# Computed substitutions in a nanobody against an MqsA family antitoxin

## Target and site

The target is a type II toxin-antitoxin system MqsA family antitoxin from a Deltaproteobacteria bacterium; the sequence shown may be one domain of it. MqsA antitoxins neutralise the toxin MqsR.

Target sequence: MKTCPTCGKGTLTRKTQRQQFRYQGKSLRYAQPGWWCAVCREGVLETGDMEETERLLYDFRATVDGYLTRAEMRRIRKKLGLTQAQAGALFGGGHNAFSRYESGAARPPKSTDALLRLLDTHPALLHEIPHGKAA

The binder is a nanobody of 117 residues, numbered sequentially along the chain shown.

Starting design: EVQLVESGGGLVQTGGSLRLSCTASGSISDFDFMGWYRQVPGTQYELVAGIFSGGSKNYEDSVKGRFTISRDNAKNTLYLQMNSLKPEDTGMYYCAGVDSETVEESWGQGTQVTVSS

Backbone model:
Amino acid sequence: MKTCPTCGKGTLTRKTQRQQFRYQGKSLRYAQPGWWCAVCREGVLETGDMEETERLLYDFRATVDGYLTRAEMRRIRKKLGLTQAQAGALFGGGHNAFSRYESGAARPPKSTDALLRLLDTHPALLHEIPHGKAA
Amino acid sequence: EVQLVESGGGLVQTGGSLRLSCTASGSISDFDFMGWYRQVPGTQYELVAGIFSGGSKNYEDSVKGRFTISRDNAKNTLYLQMNSLKPEDTGMYYCAGVDSETVEESWGQGTQVTVSS
């Protein structure tokens, strides 16, 4: 049992507390695991707790900013029949680019995002794009 | 739009067990988070148990050791095994999740759990 470092009066307990994240006038309610004080309701997050929710918040910001989410990018790439390496070779950014986009470690260029959106609705257009020998 | 449908609620005596199921119309692997919430009328929703896409499980303290959350991706079903039930576990239980593509929260219609003394 740990005394709450913020208020000094409560005990931190392990649980998941609903939180609100605000971004550009939009908000998301989400479940945040952590150590929470019943008295002041402040929390202490471990690295693993932050990792569970950071990607959700990344995707929320992406949707508000008009970008594809990680899951959408993965779905579209698989719909096109491409590995991450093939997508990187075809759309640019190198063989690791789509691994980073699909994990949330990097946001794709807006042009790549727009092209993926177009190919999602018109997958046959993939054949119009010059293909390298890499795969 | 993914639909969530709960089942398995009912009336049970103190000390009894129930297993709640939540079936998705699409793939539950498309949810970044899924969880069970409960509500006694006139109160706020409380997260009872949750599971993230990576498999990490979280429980409210009052149910630890008695409740187990699990999911079966092949059956598109989220489960809540509730053992050693107490009257204070009585409430409407909701399955909810956050879709990884839309980042929107989806909720089922709820299933009633009533624990008699």

The site combines target strand residues (T16, R18, L28, A31, P33), helix residues (E52, T53, L56, D59, F60, A71, E72, R75) and the T69–R70 stretch. It therefore offers greasy patches interspersed with charge. In the starting design, CDR1 supplies D32, which packs against L56 and forms a salt bridge with R70, and F33, which packs against A31. CDR2 supplies F52, in contact with P33, E52 and T53. CDR3 supplies V98 against L56, E101 in a salt bridge with R75, and V103 against L28, D59 and F60. The backbones of S100 and E101 hydrogen-bond to T69. Framework residues Y37 and L47 pack on R18 and T16, and E105 pairs with R18.

Structures and outcomes alike are computed, not measured: each effect comes from comparing how a structure prediction model rates the interfaces. The starting design is the first baseline.

## F52L/Y59N

From what the model says, F52L/Y59N likely diminishes binding, by a large margin. Both positions are in CDR2. F52 packs against P33, E52 and T53 of the target, whereas Y59 has no steady contact. The model cannot place either new side chain reliably. Leucine is greasy but not aromatic, which may suit this patch less well, though the pair leaves the two effects unseparated. The baseline is unchanged.

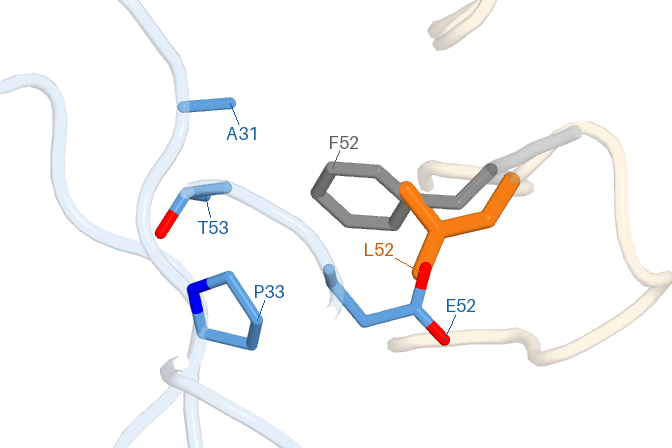
F52L on the earlier design's pose, with target residues A31, P33, E52 and T53. Here and below, any dashes link polar atoms that lie close in one sampled model; the discussion ignores those that don't recur across predictions.

## F52M/N58Y/Y59F

Against the baseline, F52M/N58Y/Y59F likely loses on binding, and heavily. These CDR2 substitutions replace F52 with a flexible, non-aromatic side chain, enlarge N58, which sits only loosely near R14, T16 and P33, and remove the hydroxyl of Y59, which has no steady partner. None of the new residues has a dependable modelled position, so the contacts cannot say which one matters. The baseline stays in place.

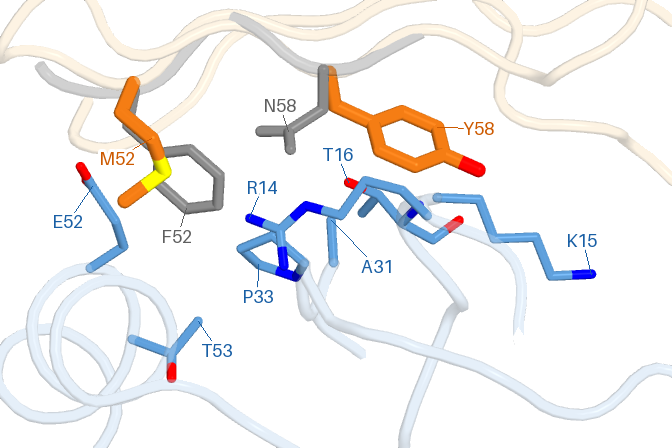
F52M and N58Y on the earlier design's pose, with target residues including R14, T16, P33, E52 and T53.

## F33S/S100L

For F33S/S100L, the predicted direction of binding is downward, and the change is large. F33 in CDR1 packs against A31; serine is smaller and polar, so it probably offers less to that greasy neighbour. S100 in CDR3 contacts T69 through its backbone, and leucine adds bulk there. The model finds no reliable arrangement for either replacement, and the design does not isolate them. Neither is carried forward.

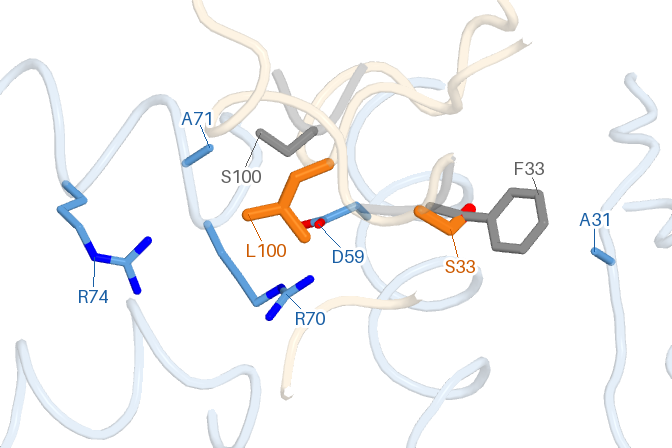
F33S and S100L on the earlier design's pose, with target residues A31, D59, R70, A71 and R74.

## D32N

Against the baseline, the D32N variant loses on predicted affinity, by a clear but not extreme margin. In CDR1, D32 both packs against L56 and forms a salt bridge with R70. N32 keeps the packing but not the salt bridge. Asparagine is neutral, so the likeliest cost in this background is the lost charge pairing. D32 stays.

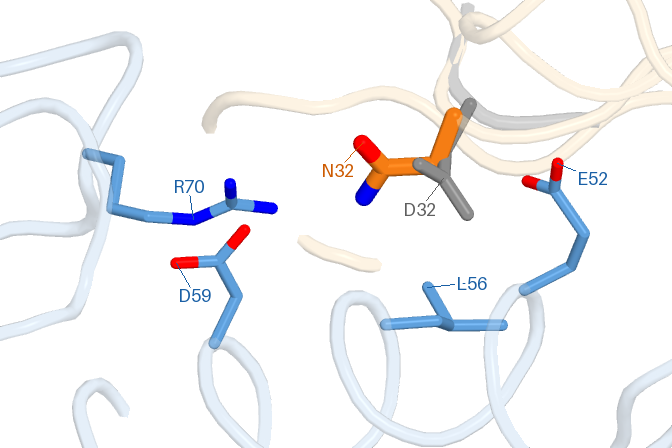
D32N, with target residues E52, L56, D59 and R70.

## D32Y

From what the model says, D32Y likely diminishes binding, and the effect is large. The substitution exchanges the small acid facing R70 and L56 for a bulky, neutral aromatic. Tyrosine cannot supply the negative charge, and its size may also be hard to accommodate, but its position is not modelled with confidence. D32 is again retained.

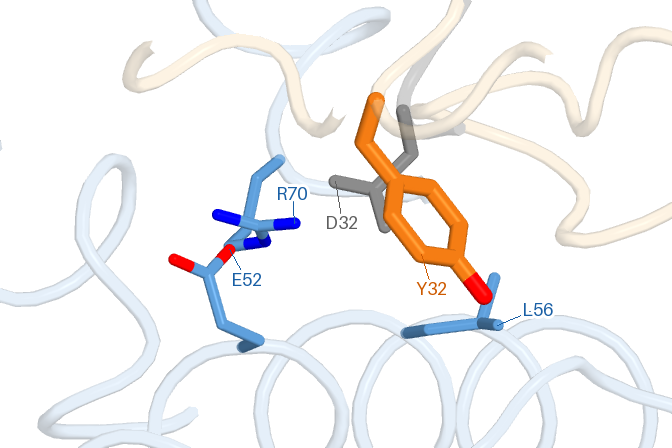
D32Y on the earlier design's pose, with target residues E52, L56 and R70.

## D32I/F33L/V103K

Against the baseline, D32I/F33L/V103K likely loses on binding by a wide margin. In CDR1, D32I removes the acid that pairs with R70, and F33L removes the aromatic ring beside A31. In CDR3, V103K puts a charged side chain where valine packs against L28, D59 and F60. Burying lysine's charge near L28 and F60 is a plausible penalty, but none of the three is placed reliably and none can be blamed alone. The baseline remains the starting design.

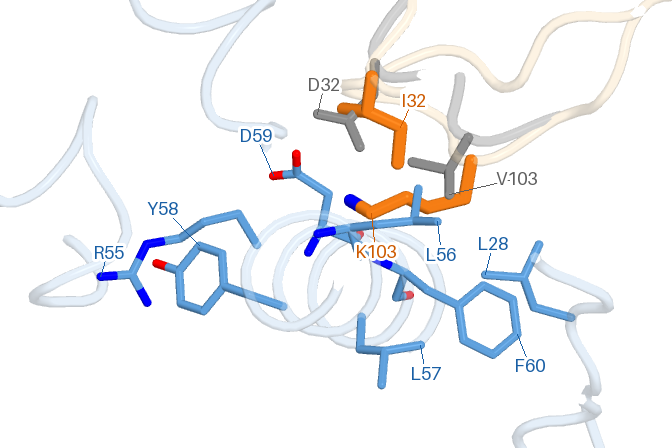
D32I and V103K on the earlier design's pose, with target residues including L28, L56, D59 and F60.

## G54S

For G54S, the predicted direction of binding is upward, by a clear margin. G54, in CDR2, has no steady target contact. S54 hydrogen-bonds to E52, and neighbouring F52 now also packs against A31. Serine brings a small polar group that glycine lacks, which probably suits the acidic E52. G54S is carried forward as the new baseline.

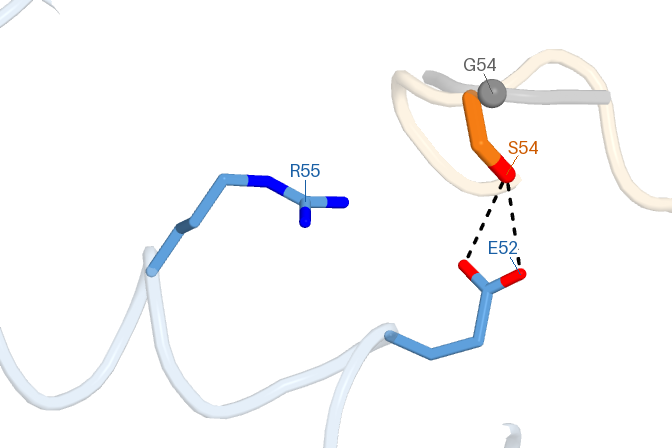
G54S, with target residues E52 and R55.

## F52W/S100G/V103I

Against the baseline, the F52W/S100G/V103I variant wins on predicted affinity, again clearly. In CDR2, F52 packs against A31, P33 and E52; W52 instead contacts E52, T53 and L56. In CDR3, G100 keeps the backbone hydrogen bond to T69, while I103 retains the contacts of V103 with L28, D59, F60 and T63 and adds L56 and T69. N58 gains packing on P33 and D61 on R14, although D32 and V98 lose theirs on L56. The larger greasy surface of tryptophan and isoleucine may help, but the gain belongs to the set. All three substitutions join S54 in the new baseline.

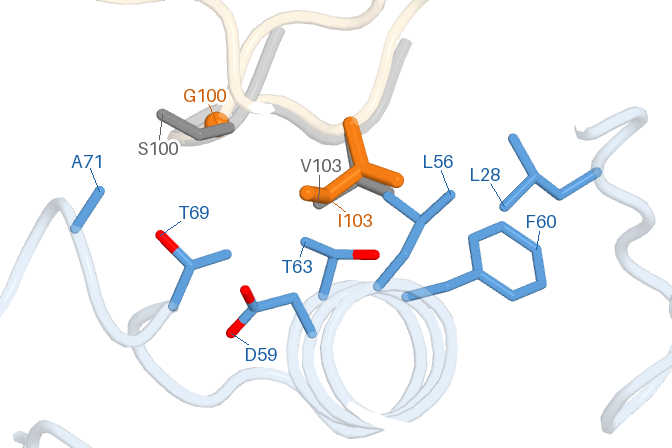
S100G and V103I, with target residues L28, L56, D59, F60, T63, T69 and A71.

## I103F

From what the model says, I103F likely diminishes binding, to a clear but moderate degree. F103 still packs against L28, L56, D59, F60 and T63 but loses T69. Elsewhere, W52 gives up L56, the G100 backbone hydrogen bond to T69 disappears, and E101 leaves A71; D32 gains L56 and a salt bridge with R55. The bulkier aromatic ring may fit this pocket less well than isoleucine. I103 stays.

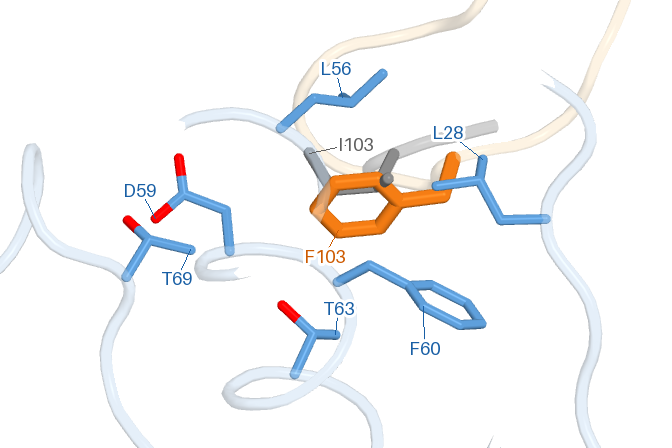
I103F, with target residues L28, L56, D59, F60, T63 and T69.

## N58D/E101T/E105D

Against the baseline, N58D/E101T/E105D likely loses on binding, by a large margin. In CDR2, D58 swaps the packing of N58 on P33 for a faint contact with T16. In CDR3, T101 packs on T69 but lacks the salt bridge with R75 and the packing on A71, E72 and R75 that E101 provides. D105 keeps the salt bridge of E105 with R18. Other losses include the S56 hydrogen bond to E52. Threonine's lack of charge opposite R75 is a likely contributor, though the three changes are not separated. The baseline is kept.

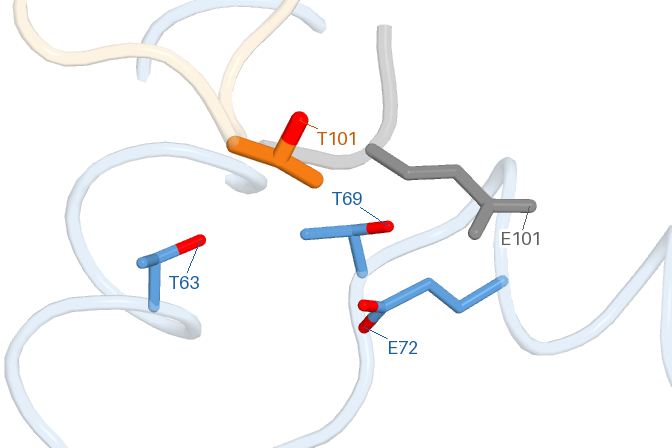
E101T, with the old binder on the new pose and target residues T63, T69 and E72.

## E101Q

For E101Q, the predicted direction of binding is downward, by a clear margin. E101 in CDR3 packs against A71, E72 and R75 and forms a salt bridge with R75, despite lying near the like-charged E72. Q101 retains only the packing on E72. N58 also loses P33, and I103 loses L56. Neutral glutamine cannot replace the charge opposite R75, which probably outweighs any relief beside E72. E101 stays.

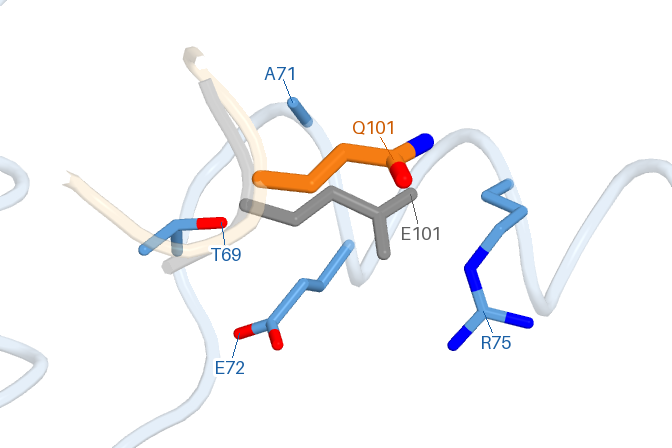
E101Q, with target residues T69, A71, E72 and R75.

## V98M

Against the baseline, the V98M variant loses on predicted affinity, and by a large margin. V98, in CDR3, only grazes L56, whereas M98 packs against both L56 and L28. The added contacts do not explain the loss. V98 is retained.

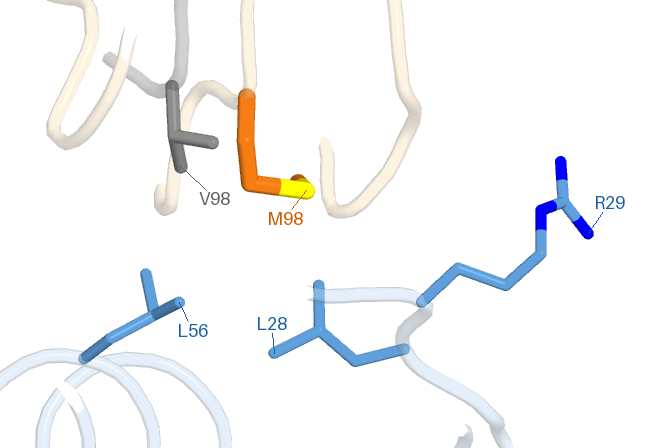
V98M, with target residues L28, R29 and L56.

## D32R/E101D

From what the model says, D32R/E101D likely diminishes binding, and strongly. D32R reverses the charge in CDR1 that pairs with R70, so repulsion is a likely problem. E101D keeps the negative charge in CDR3 but shortens the side chain that reaches A71, E72 and R75. Neither replacement has a reliable modelled position, and their shares of the loss are unknown. The baseline is unchanged.

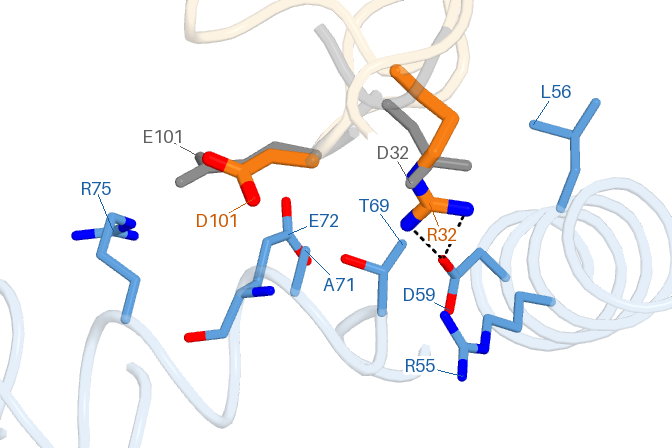
D32R and E101D, with target residues including R55, L56, D59, T69, E72 and R75.

## S54R/E101G

Against the baseline, S54R/E101G likely loses on binding, again heavily. In CDR2, R54 packs on E52 and R55 but places its positive charge near that of R55, and the S54 hydrogen bond to E52 is gone. In CDR3, G101 has no side chain to pair with R75 and only grazes T63 and T69. I103 also loses L28 and L56. Missing charge at 101 is a plausible cause, but the design does not isolate it. Both original residues stay.

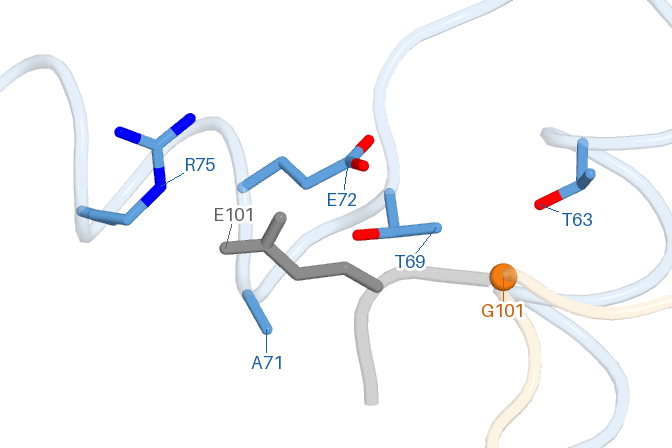
E101G, with target residues T63, T69, A71, E72 and R75.

## D32A/V98I

For D32A/V98I, the predicted direction of binding is upward, by a clear margin. A32 gives up the CDR1 salt bridge with R70 and only brushes L56. In CDR3, I98 packs against Y30 and L56, where V98 has only a marginal contact; N58 loses P33. The added greasy contact of isoleucine may compensate for the lost charge pair, but the two effects are not separated. Both substitutions are carried forward.

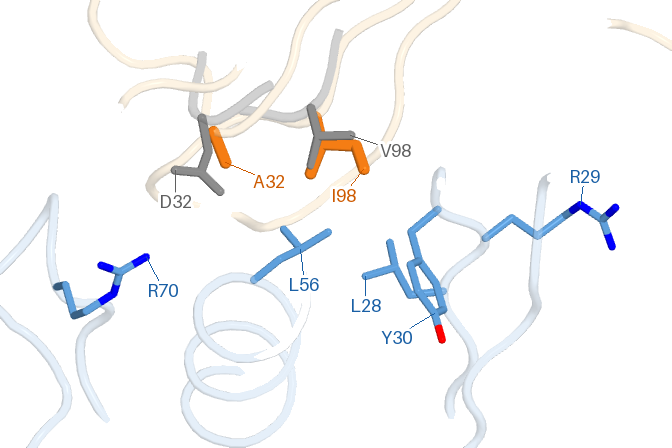
D32A and V98I, with target residues L28, R29, Y30, L56 and R70.

## Final design

The best design overall carries D32A, F52W, G54S, V98I, S100G and V103I, and is predicted to bind far better than the starting design. Its interface is modelled with confidence.

Final sequence: EVQLVESGGGLVQTGGSLRLSCTASGSISDFAFMGWYRQVPGTQYELVAGIWSSGSKNYEDSVKGRFTISRDNAKNTLYLQMNSLKPEDTGMYYCAGIDGETIEESWGQGTQVTVSS

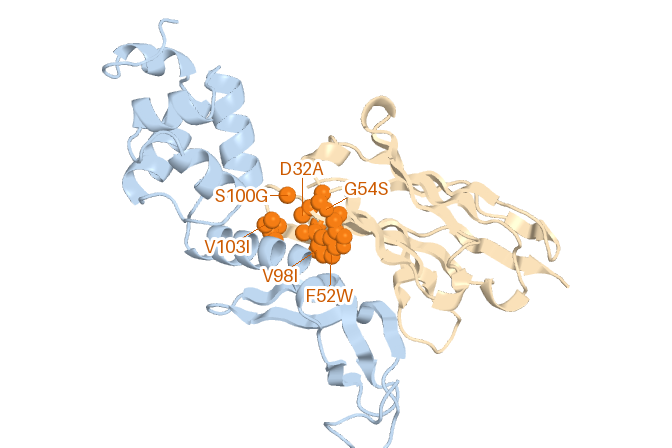
The whole final complex, with the target pale blue, the binder pale orange and side chains that differ from the start as orange spheres.

## What this target wants from a binder

The predictions favor a greasy core in CDR3. Isoleucine at 103 sits among L28, L56, D59, F60, T63 and T69, and phenylalanine is computed to be worse there; lysine appears only in a losing combination. At 98, isoleucine is favored together with D32A, while methionine alone is strongly disfavored despite its contacts.

E101 is the clearest charged position. Glutamine alone loses, and threonine, aspartate and glycine all occur in losing combinations, so a glutamate facing R75 is best kept. At 100, glycine suffices for the backbone contact with T69, and leucine is a risk.

In CDR2, an aromatic side chain at 52, with tryptophan in the best design, looks preferable to leucine or methionine, although no design tests this position alone. Serine at 54 is favored over glycine for its hydrogen bond to E52, and arginine there is doubtful. Changes at 58 and 59 appear only in losing combinations, so their own effects remain open.

Position 32 depends on context. Asparagine and tyrosine each lose in the starting background, yet alanine is accepted later alongside I98, so the salt bridge with R70 is not indispensable. F33 beside A31 and E105 opposite R18 are sensibly retained, though neither is tested alone. Overall, the predictions favor well-fitted greasy side chains around L56 and a negative charge opposite R75, and they caution against judging a substitution by its number of contacts.